Nanobody designs against a cyanobacterial response regulator

The target was a Cyanobacteriota response regulator containing a CheY-like receiver domain and an HD-GYP domain, possibly represented here by just one domain.

Target sequence: MQQQPMIDSSVTNISTTRRILFVDDEFDVRRVVQTCLEKIAHWTVIVAESGEEGLQKARTEQPDAIVLDVMMPVIDGSQFLSALLAQPETRSIPVVLLTAKADSLDVKQYEEMGIKGLIGKPFNPLTLHREIATALNWVV

Starting nanobody, numbered sequentially along the chain: QVQLQESGGGLVQAGGSLRLSCAASGSVLGWWQLTWYRQAPGKQREWVATMLSVGIEVYASSVEGRFTLSRDNAKNTVYLQMNSLKPEDTAVYYCNLLNSRGSYWGQGTQVTVSS

Backbone model:
């Protein structure tokens, strides 16, 4: 009796590479986060400097998840999330929020809109991948 | 608390080199990141480079290949080696340390690159 397929290579390989869209208007934050997630978690990180660019890239890049700074000029986190939910091609992309205002944020409203988690600022960039993975039930 | 002191600034001709130091005093335990910023007169503060406590280094594209971070843990000091300096690098350079307790700033050191 022959067992087929003989070997599932995913069992012997490292974890699945993830594609993260990171949306934050702070230039140094984007670069540090991109580098840490890529070097430590081996994820692919797509960056956006604004909500508008983030929405465009959510459609065009189809990331596995979005990590979103709540406090951005022009488009805030709730407006961003509403726009994602309005489009079939992006409404299933899981979102994790990043905020300096975790204590004062209307967390219930964001939970009702389907966010997967919330990470406070300041955050440790060396372990950020673990916090994201925990929120999304990913193995790291 | 953490206190930071920058040093090593000065006047140098274009193409020259300087090494800046950011020395930390006080207890720095756990994770940290140390960032160099610079500010030219009349301009906004600009990110230059960041070192994380595990040794990961990140550089702005305008300085990558010319500037190099290093550290001496025994002295609690991070260095910014600046090579191939250009007049556009003229600024006050500040270091910032971020950890779980907060953000701490130095007073700055002047770098002037003459043509």
């Amino acid at each position: 009796m022959q067992q087929q397929p003989m070997i599932d290579s995913s069992v012997t390989n490292i974890s699945t590479t993830r594609r993260i869209l990171f949306v934050d208007d702070e230039f140094d934050v984007r670069r540090v986060v991109q580098t840490c997630l890529e070097k430590i978690a081996h994820w692919t990180v797509i960056v956006a400097e604004s909500g508008e660019e983030g929405l465009q890239k959510a459609r065009t890049e189809q990331p596995d998840a979005i990590v979103l700074d709540v406090m951005m000029p022009v488009i805030d986190g709730s407006q961003f999330l509403s726009a994602l939910l309005a489009q079939p091609e992006t409404r299933s992309i899981p979102v994790v929020l990043l905020t300096a205002k975790a204590d004062s944020l209307d967390v219930k409203q964001y939970e009702e809109m389907g966010i997967k988690g919330l990470i406070g600022k300041p955050f440790n960039p060396l372990t950020l991948h673990r916090e994201i993975a925990t929120a999304l039930n990913w193995v790291v | 608390q953490v206190q930071l002191q920058e040093s090593g600034g000065g006047l140098v001709q274009a193409g020259g080199s300087l090494r800046l130091s950011c020395a930390a005093s006080g207890s720095v335990l756990g994770w940290w990141q140390l960032t160099w910023y610079r500010q030219a007169p009349g301009k906004q503060r600009e990110w230059v480079a960041t070192m994380l406590s595990v040794g990961i280094e990140v550089y702005a594209s305008s300085v990558e290949g010319r500037f190099t971070l290093s550290r001496d843990n025994a002295k609690n000091t991070v260095y910014l080696q600046m090579n191939s300096l250009k007049p556009e690098d003229t600024a006050v350079y500040y270091c910032n340390l971020l950890n779980s307790r907060g953000s701490y700033w130095g007073q700055g050191t002047q770098v002037t690159v003459s043509s």

All structures and effects on binding described here came from computational predictions of the complex, not from measurement.

The first candidate made the CDR2 edit L52W in the starting design, the initial reference, where Leu52 rested against the target's Leu126. Predicted binding was sharply reduced, and no reliable pose emerged. The bulky indole probably needed more room than this site offered.

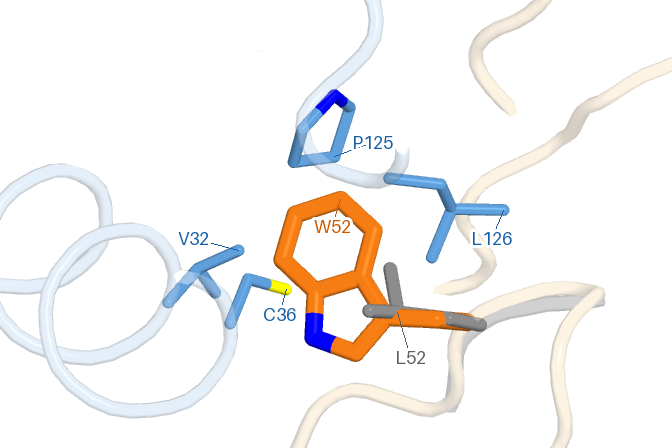
L52W (old side chain gray, new one orange) is laid onto the earlier pose beside the target's Val32, Cys36, Pro125 and Leu126 (blue). In every panel, a dashed line is a polar contact in that particular model; a bond that most other predictions lack is treated as absent in the text.

The next candidate paired V54R with V58T in CDR2. Val54 had touched the target's Leu126, and Val58 its helical residues Arg31 and Thr35. The pair was predicted to be strongly deleterious, leaving the binding mode uncertain. Both edits put polar groups where nonpolar side chains had met the target, so either could have been responsible.

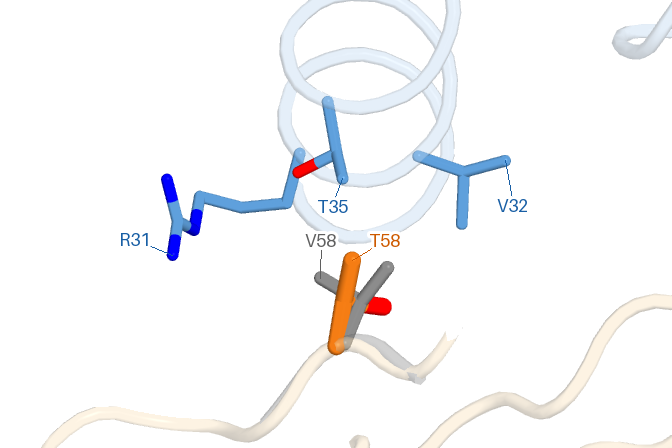
V58T is overlaid on the earlier pose with the target's Arg31, Val32 and Thr35.

I56E and Y59R followed, also in CDR2. Ile56 had packed against the target's Ile40, while Tyr59 only grazed its Arg31. Predicted affinity decreased greatly, and the complex could not be modelled with confidence. A carboxylate against isoleucine and a positive charge near arginine were both plausible liabilities, but they were not tested separately.

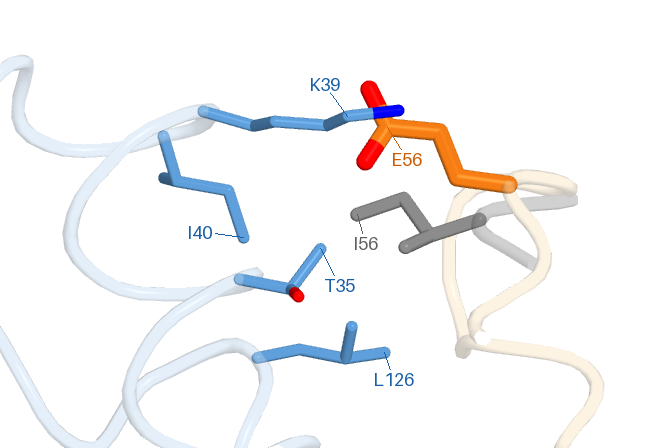
I56E is placed on the earlier pose near the target's Thr35, Lys39, Ile40 and Leu126.

Another candidate combined W32Y in CDR1 with Y59W. Trp32 had made no consistent target contact, and Tyr59 had only its light contact with the target's Arg31. This design was predicted to bind far better and became the reference. Tyr32 lay against the target's loop residues Asn124 and Pro125, while the binder's Trp31 let go of both and of Phe123. Trp59 formed a backbone hydrogen bond with the target's Arg31, and the binder's Leu52 and Ile56 reached the target's Cys36 and Lys39, respectively. The nanobody seemed to have settled more closely against the helical surface, though neither edit could be credited alone.

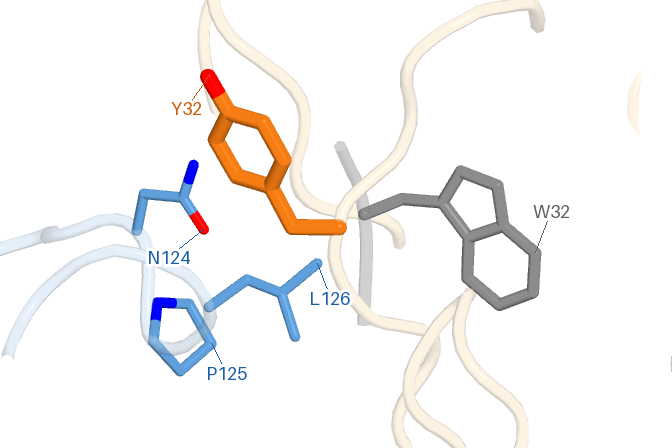
W32Y is shown with the target's Asn124, Pro125 and Leu126.

Y32L then replaced the tyrosine lying on the target's Asn124 and Pro125. The modelled interaction got weaker, and the tyrosine stayed. Leu32 touched the same residues, while the binder's Leu52 traded the target's Cys36 for Pro125. A flat phenol ring may have covered this loop better than a branched aliphatic side chain.

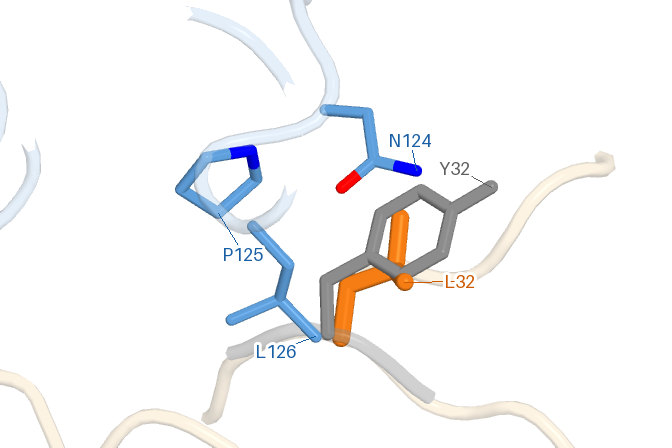
Y32L appears beside the target's Asn124, Pro125 and Leu126.

The following candidate carried L29S in CDR1 and L52T. Leu29 had no stable contact, whereas Leu52 touched the target's Cys36 and Leu126. Predicted binding was improved, and both edits entered the reference. Ser29 remained uninvolved. Thr52 kept the target's Leu126 but gave up Cys36, which the binder's Ile56 picked up. Together with the tryptophan result, this suggested that a compact residue suited position 52, although a contribution from Ser29 could not be excluded.

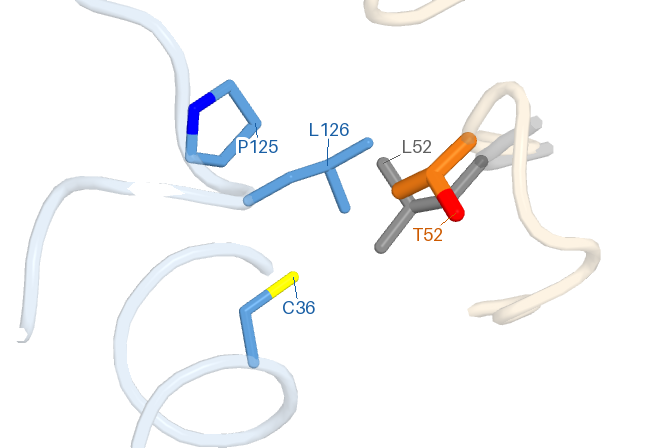
L52T is shown with the target's Cys36, Pro125 and Leu126.

V54S and V58N were tried together. Val54 contacted the target's Leu126, and Val58 now sat against its Arg31, Val32 and Thr35. Predicted affinity fell steeply, with no dependable pose to inspect. An amide at position 58 would likely have matched that partly nonpolar patch poorly, but the serine's share of the loss was unknown.

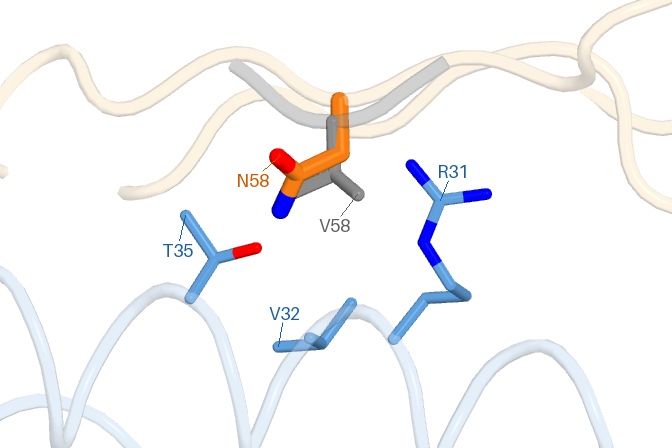
V58N is superimposed on the earlier pose with the target's Arg31, Val32 and Thr35.

S53L enlarged a CDR2 residue that just brushed the target's Leu126. The candidate was predicted to bind much worse. Leu53 still hardly reached that leucine, and the nanobody's pose shifted. The added bulk may have disturbed the seating of CDR2, though the contacts themselves did not explain the loss.

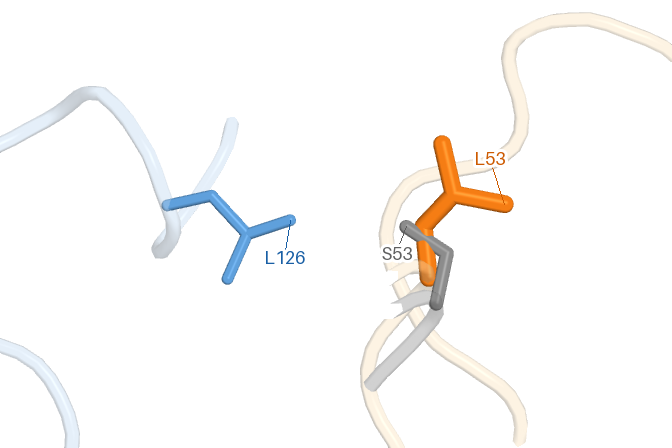
S53L is shown near the target's Leu126.

Y32H was next combined with T50W in CDR2. Tyr32 had covered the target's Asn124 and Pro125, and Thr50 had rested on its Val32. The modelled interaction got far weaker, and no pose could be trusted. Tryptophan may have crowded a spot that threonine already filled, or the smaller, more polar histidine ring may have held the target's loop less well.

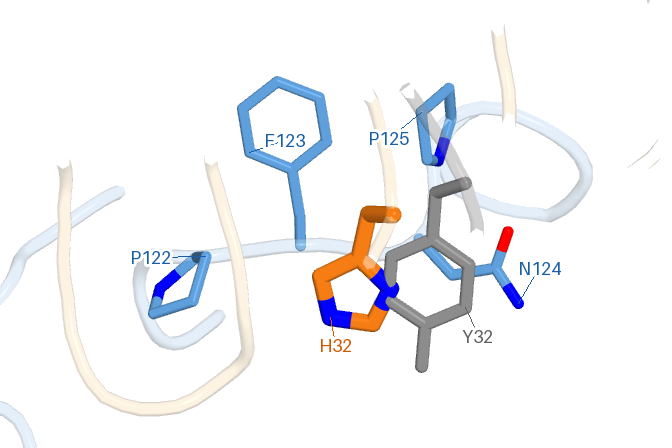
Y32H appears with the target's Pro122, Phe123, Asn124 and Pro125.

V58T was then tested alone, changing the valine that met the target's Arg31, Val32 and Thr35. It was predicted to be highly deleterious and gave no convincing pose. Threonine has nearly the shape of valine, with a hydroxyl in place of one methyl, so the loss pointed to a need for nonpolar surface here. This edit might also have been enough to account for the earlier result with V54R.

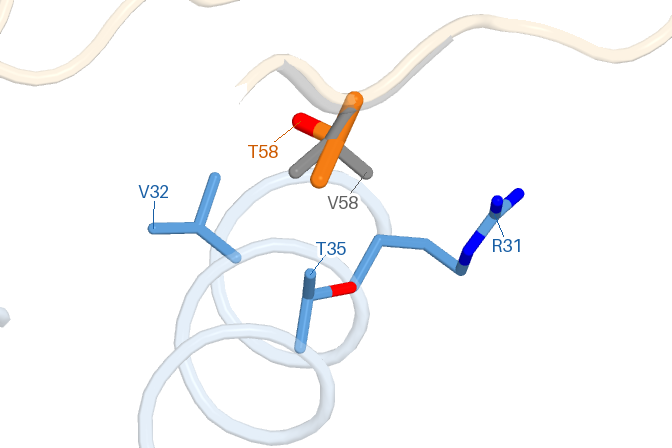
V58T is laid onto the earlier pose against the target's Arg31, Val32 and Thr35.

Y32G and V58A together trimmed the tyrosine on the target's Asn124 and Pro125 and the valine on its Arg31, Val32 and Thr35. Predicted binding dropped markedly, and the nanobody could not be placed reliably. Lost packing at both the loop and the helix was the likely cause, in unknown proportions.

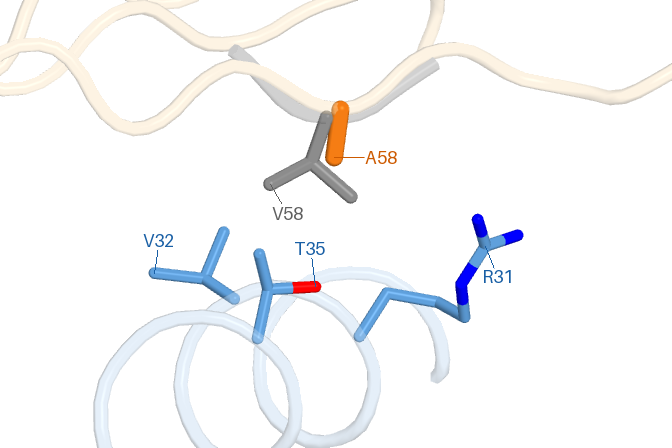
V58A is overlaid on the earlier pose with the target's Arg31, Val32 and Thr35.

V54G removed the side chain that leaned on the target's Leu126. Predicted affinity increased, making this candidate the reference. Gly54 had only marginal contact with that leucine, and the binder's Tyr32 exchanged the target's Pro125 for Pro122. The valine's packing thus appeared dispensable, and glycine may have let the CDR2 turn adopt a more comfortable backbone shape. The earlier arginine and serine variants did not settle this, since each came with an edit at position 58.

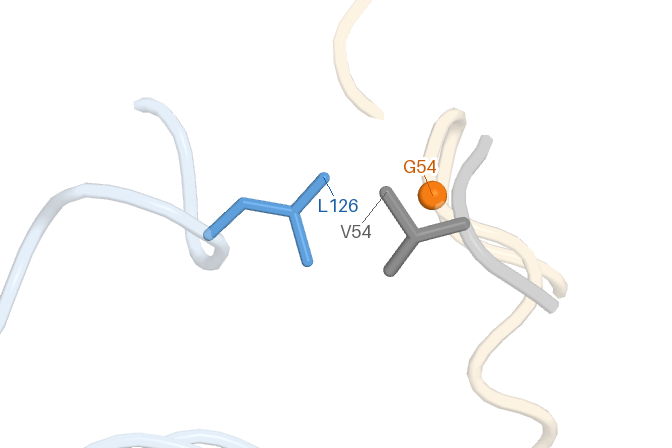
V54G is shown beside the target's Leu126.

In CDR3, S100V altered a serine that skimmed the target's Pro122. Predicted binding was essentially unchanged, and the edit was not kept. Val100 made the same faint contact, suggesting that this position lay too far toward the rim for added nonpolar surface to matter.

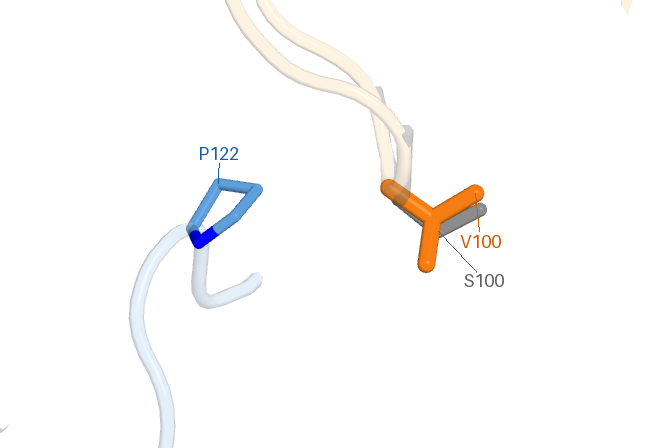
S100V appears near the target's Pro122.

Q33S in CDR1 was paired with L98K in CDR3. Gln33 had lightly touched the target's Val32 and Pro125, while Leu98 packed against its Pro122. The candidate was predicted to bind substantially worse. Neither new residue held a consistent contact, and the binder's Tyr32 slipped from the target's Pro122 back to Pro125. Replacing the proline's hydrophobic partner with a charged side chain was a plausible cause, although shortening Gln33 may also have mattered.

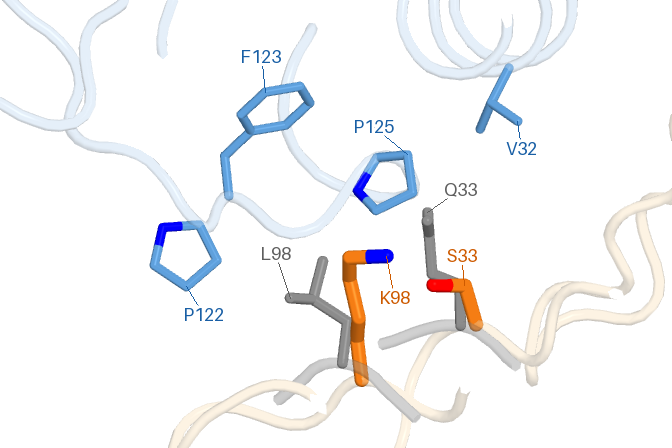
L98K and Q33S are shown with the target's Val32, Pro122, Phe123 and Pro125.

V58F came with the CDR3 edit N99S. Val58 had fitted against the target's Arg31, Val32 and Thr35, and Asn99 had been at the fringe of its Pro122. A large decrease in predicted affinity followed, with the pose unresolved. Phenylalanine was nonpolar but perhaps too large for the space against the helix; the effect of N99S was not isolated.

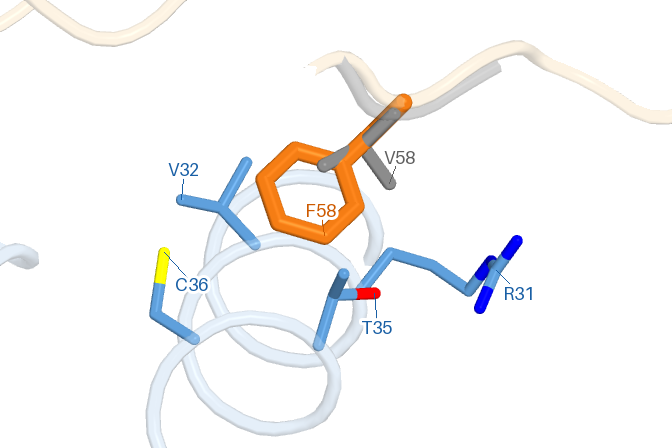
V58F is placed on the earlier pose beside the target's Arg31, Val32, Thr35 and Cys36.

The best design overall was the V54G candidate, which carried L29S, W32Y, L52T, V54G and Y59W. It was predicted to bind far better than the starting nanobody, with a confidently modelled interface.

Final sequence: QVQLQESGGGLVQAGGSLRLSCAASGSVSGWYQLTWYRQAPGKQREWVATMTSGGIEVWASSVEGRFTLSRDNAKNTVYLQMNSLKPEDTAVYYCNLLNSRGSYWGQGTQVTVSS

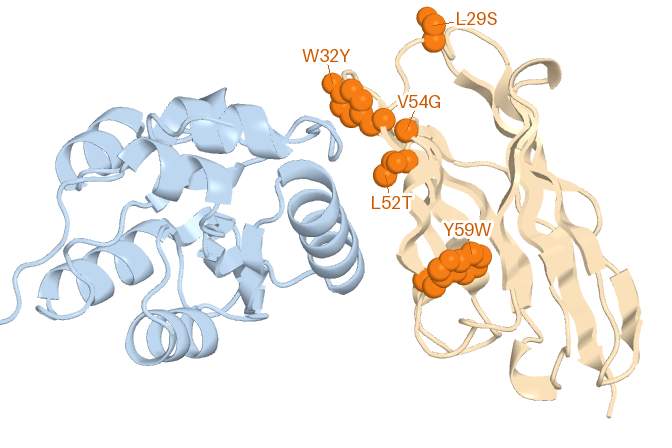
The final complex is shown with the target in pale blue, the binder in pale orange and the side chains that differ from the start as orange spheres.

The predictions favored a binder that covered both the target's helical surface from Phe27 to Ile40 and its loop from Pro122 to Leu126. On the helical side, the nanobody's framework supplied Tyr37, hydrogen bonded to the target's Asp28, and Trp47, packed on its Phe27, Asp28 and Arg31; neither was varied. CDR2 placed Thr50 on the target's Val32, Ile56 on its Cys36, Lys39 and Ile40, and Val58 on its Arg31, Val32 and Thr35, while Trp59 made the backbone hydrogen bond with its Arg31. Binder position 58 appeared especially exacting, favoring a nonpolar side chain of valine's size.

Against the target's loop, the predictions favored tyrosine at binder position 32, covering Pro122, Phe123 and Asn124, and leucine at 98, against Pro122. Near the target's Leu126, they favored small binder residues: Thr52, Ser53 and Gly54. Single edits argued against bulk at binder positions 52 and 53, leucine at 32 and even modest polarity at 58. Paired edits, less conclusively, argued against charge at 56, 59 and 98 and against large aromatic rings at 50 and 58.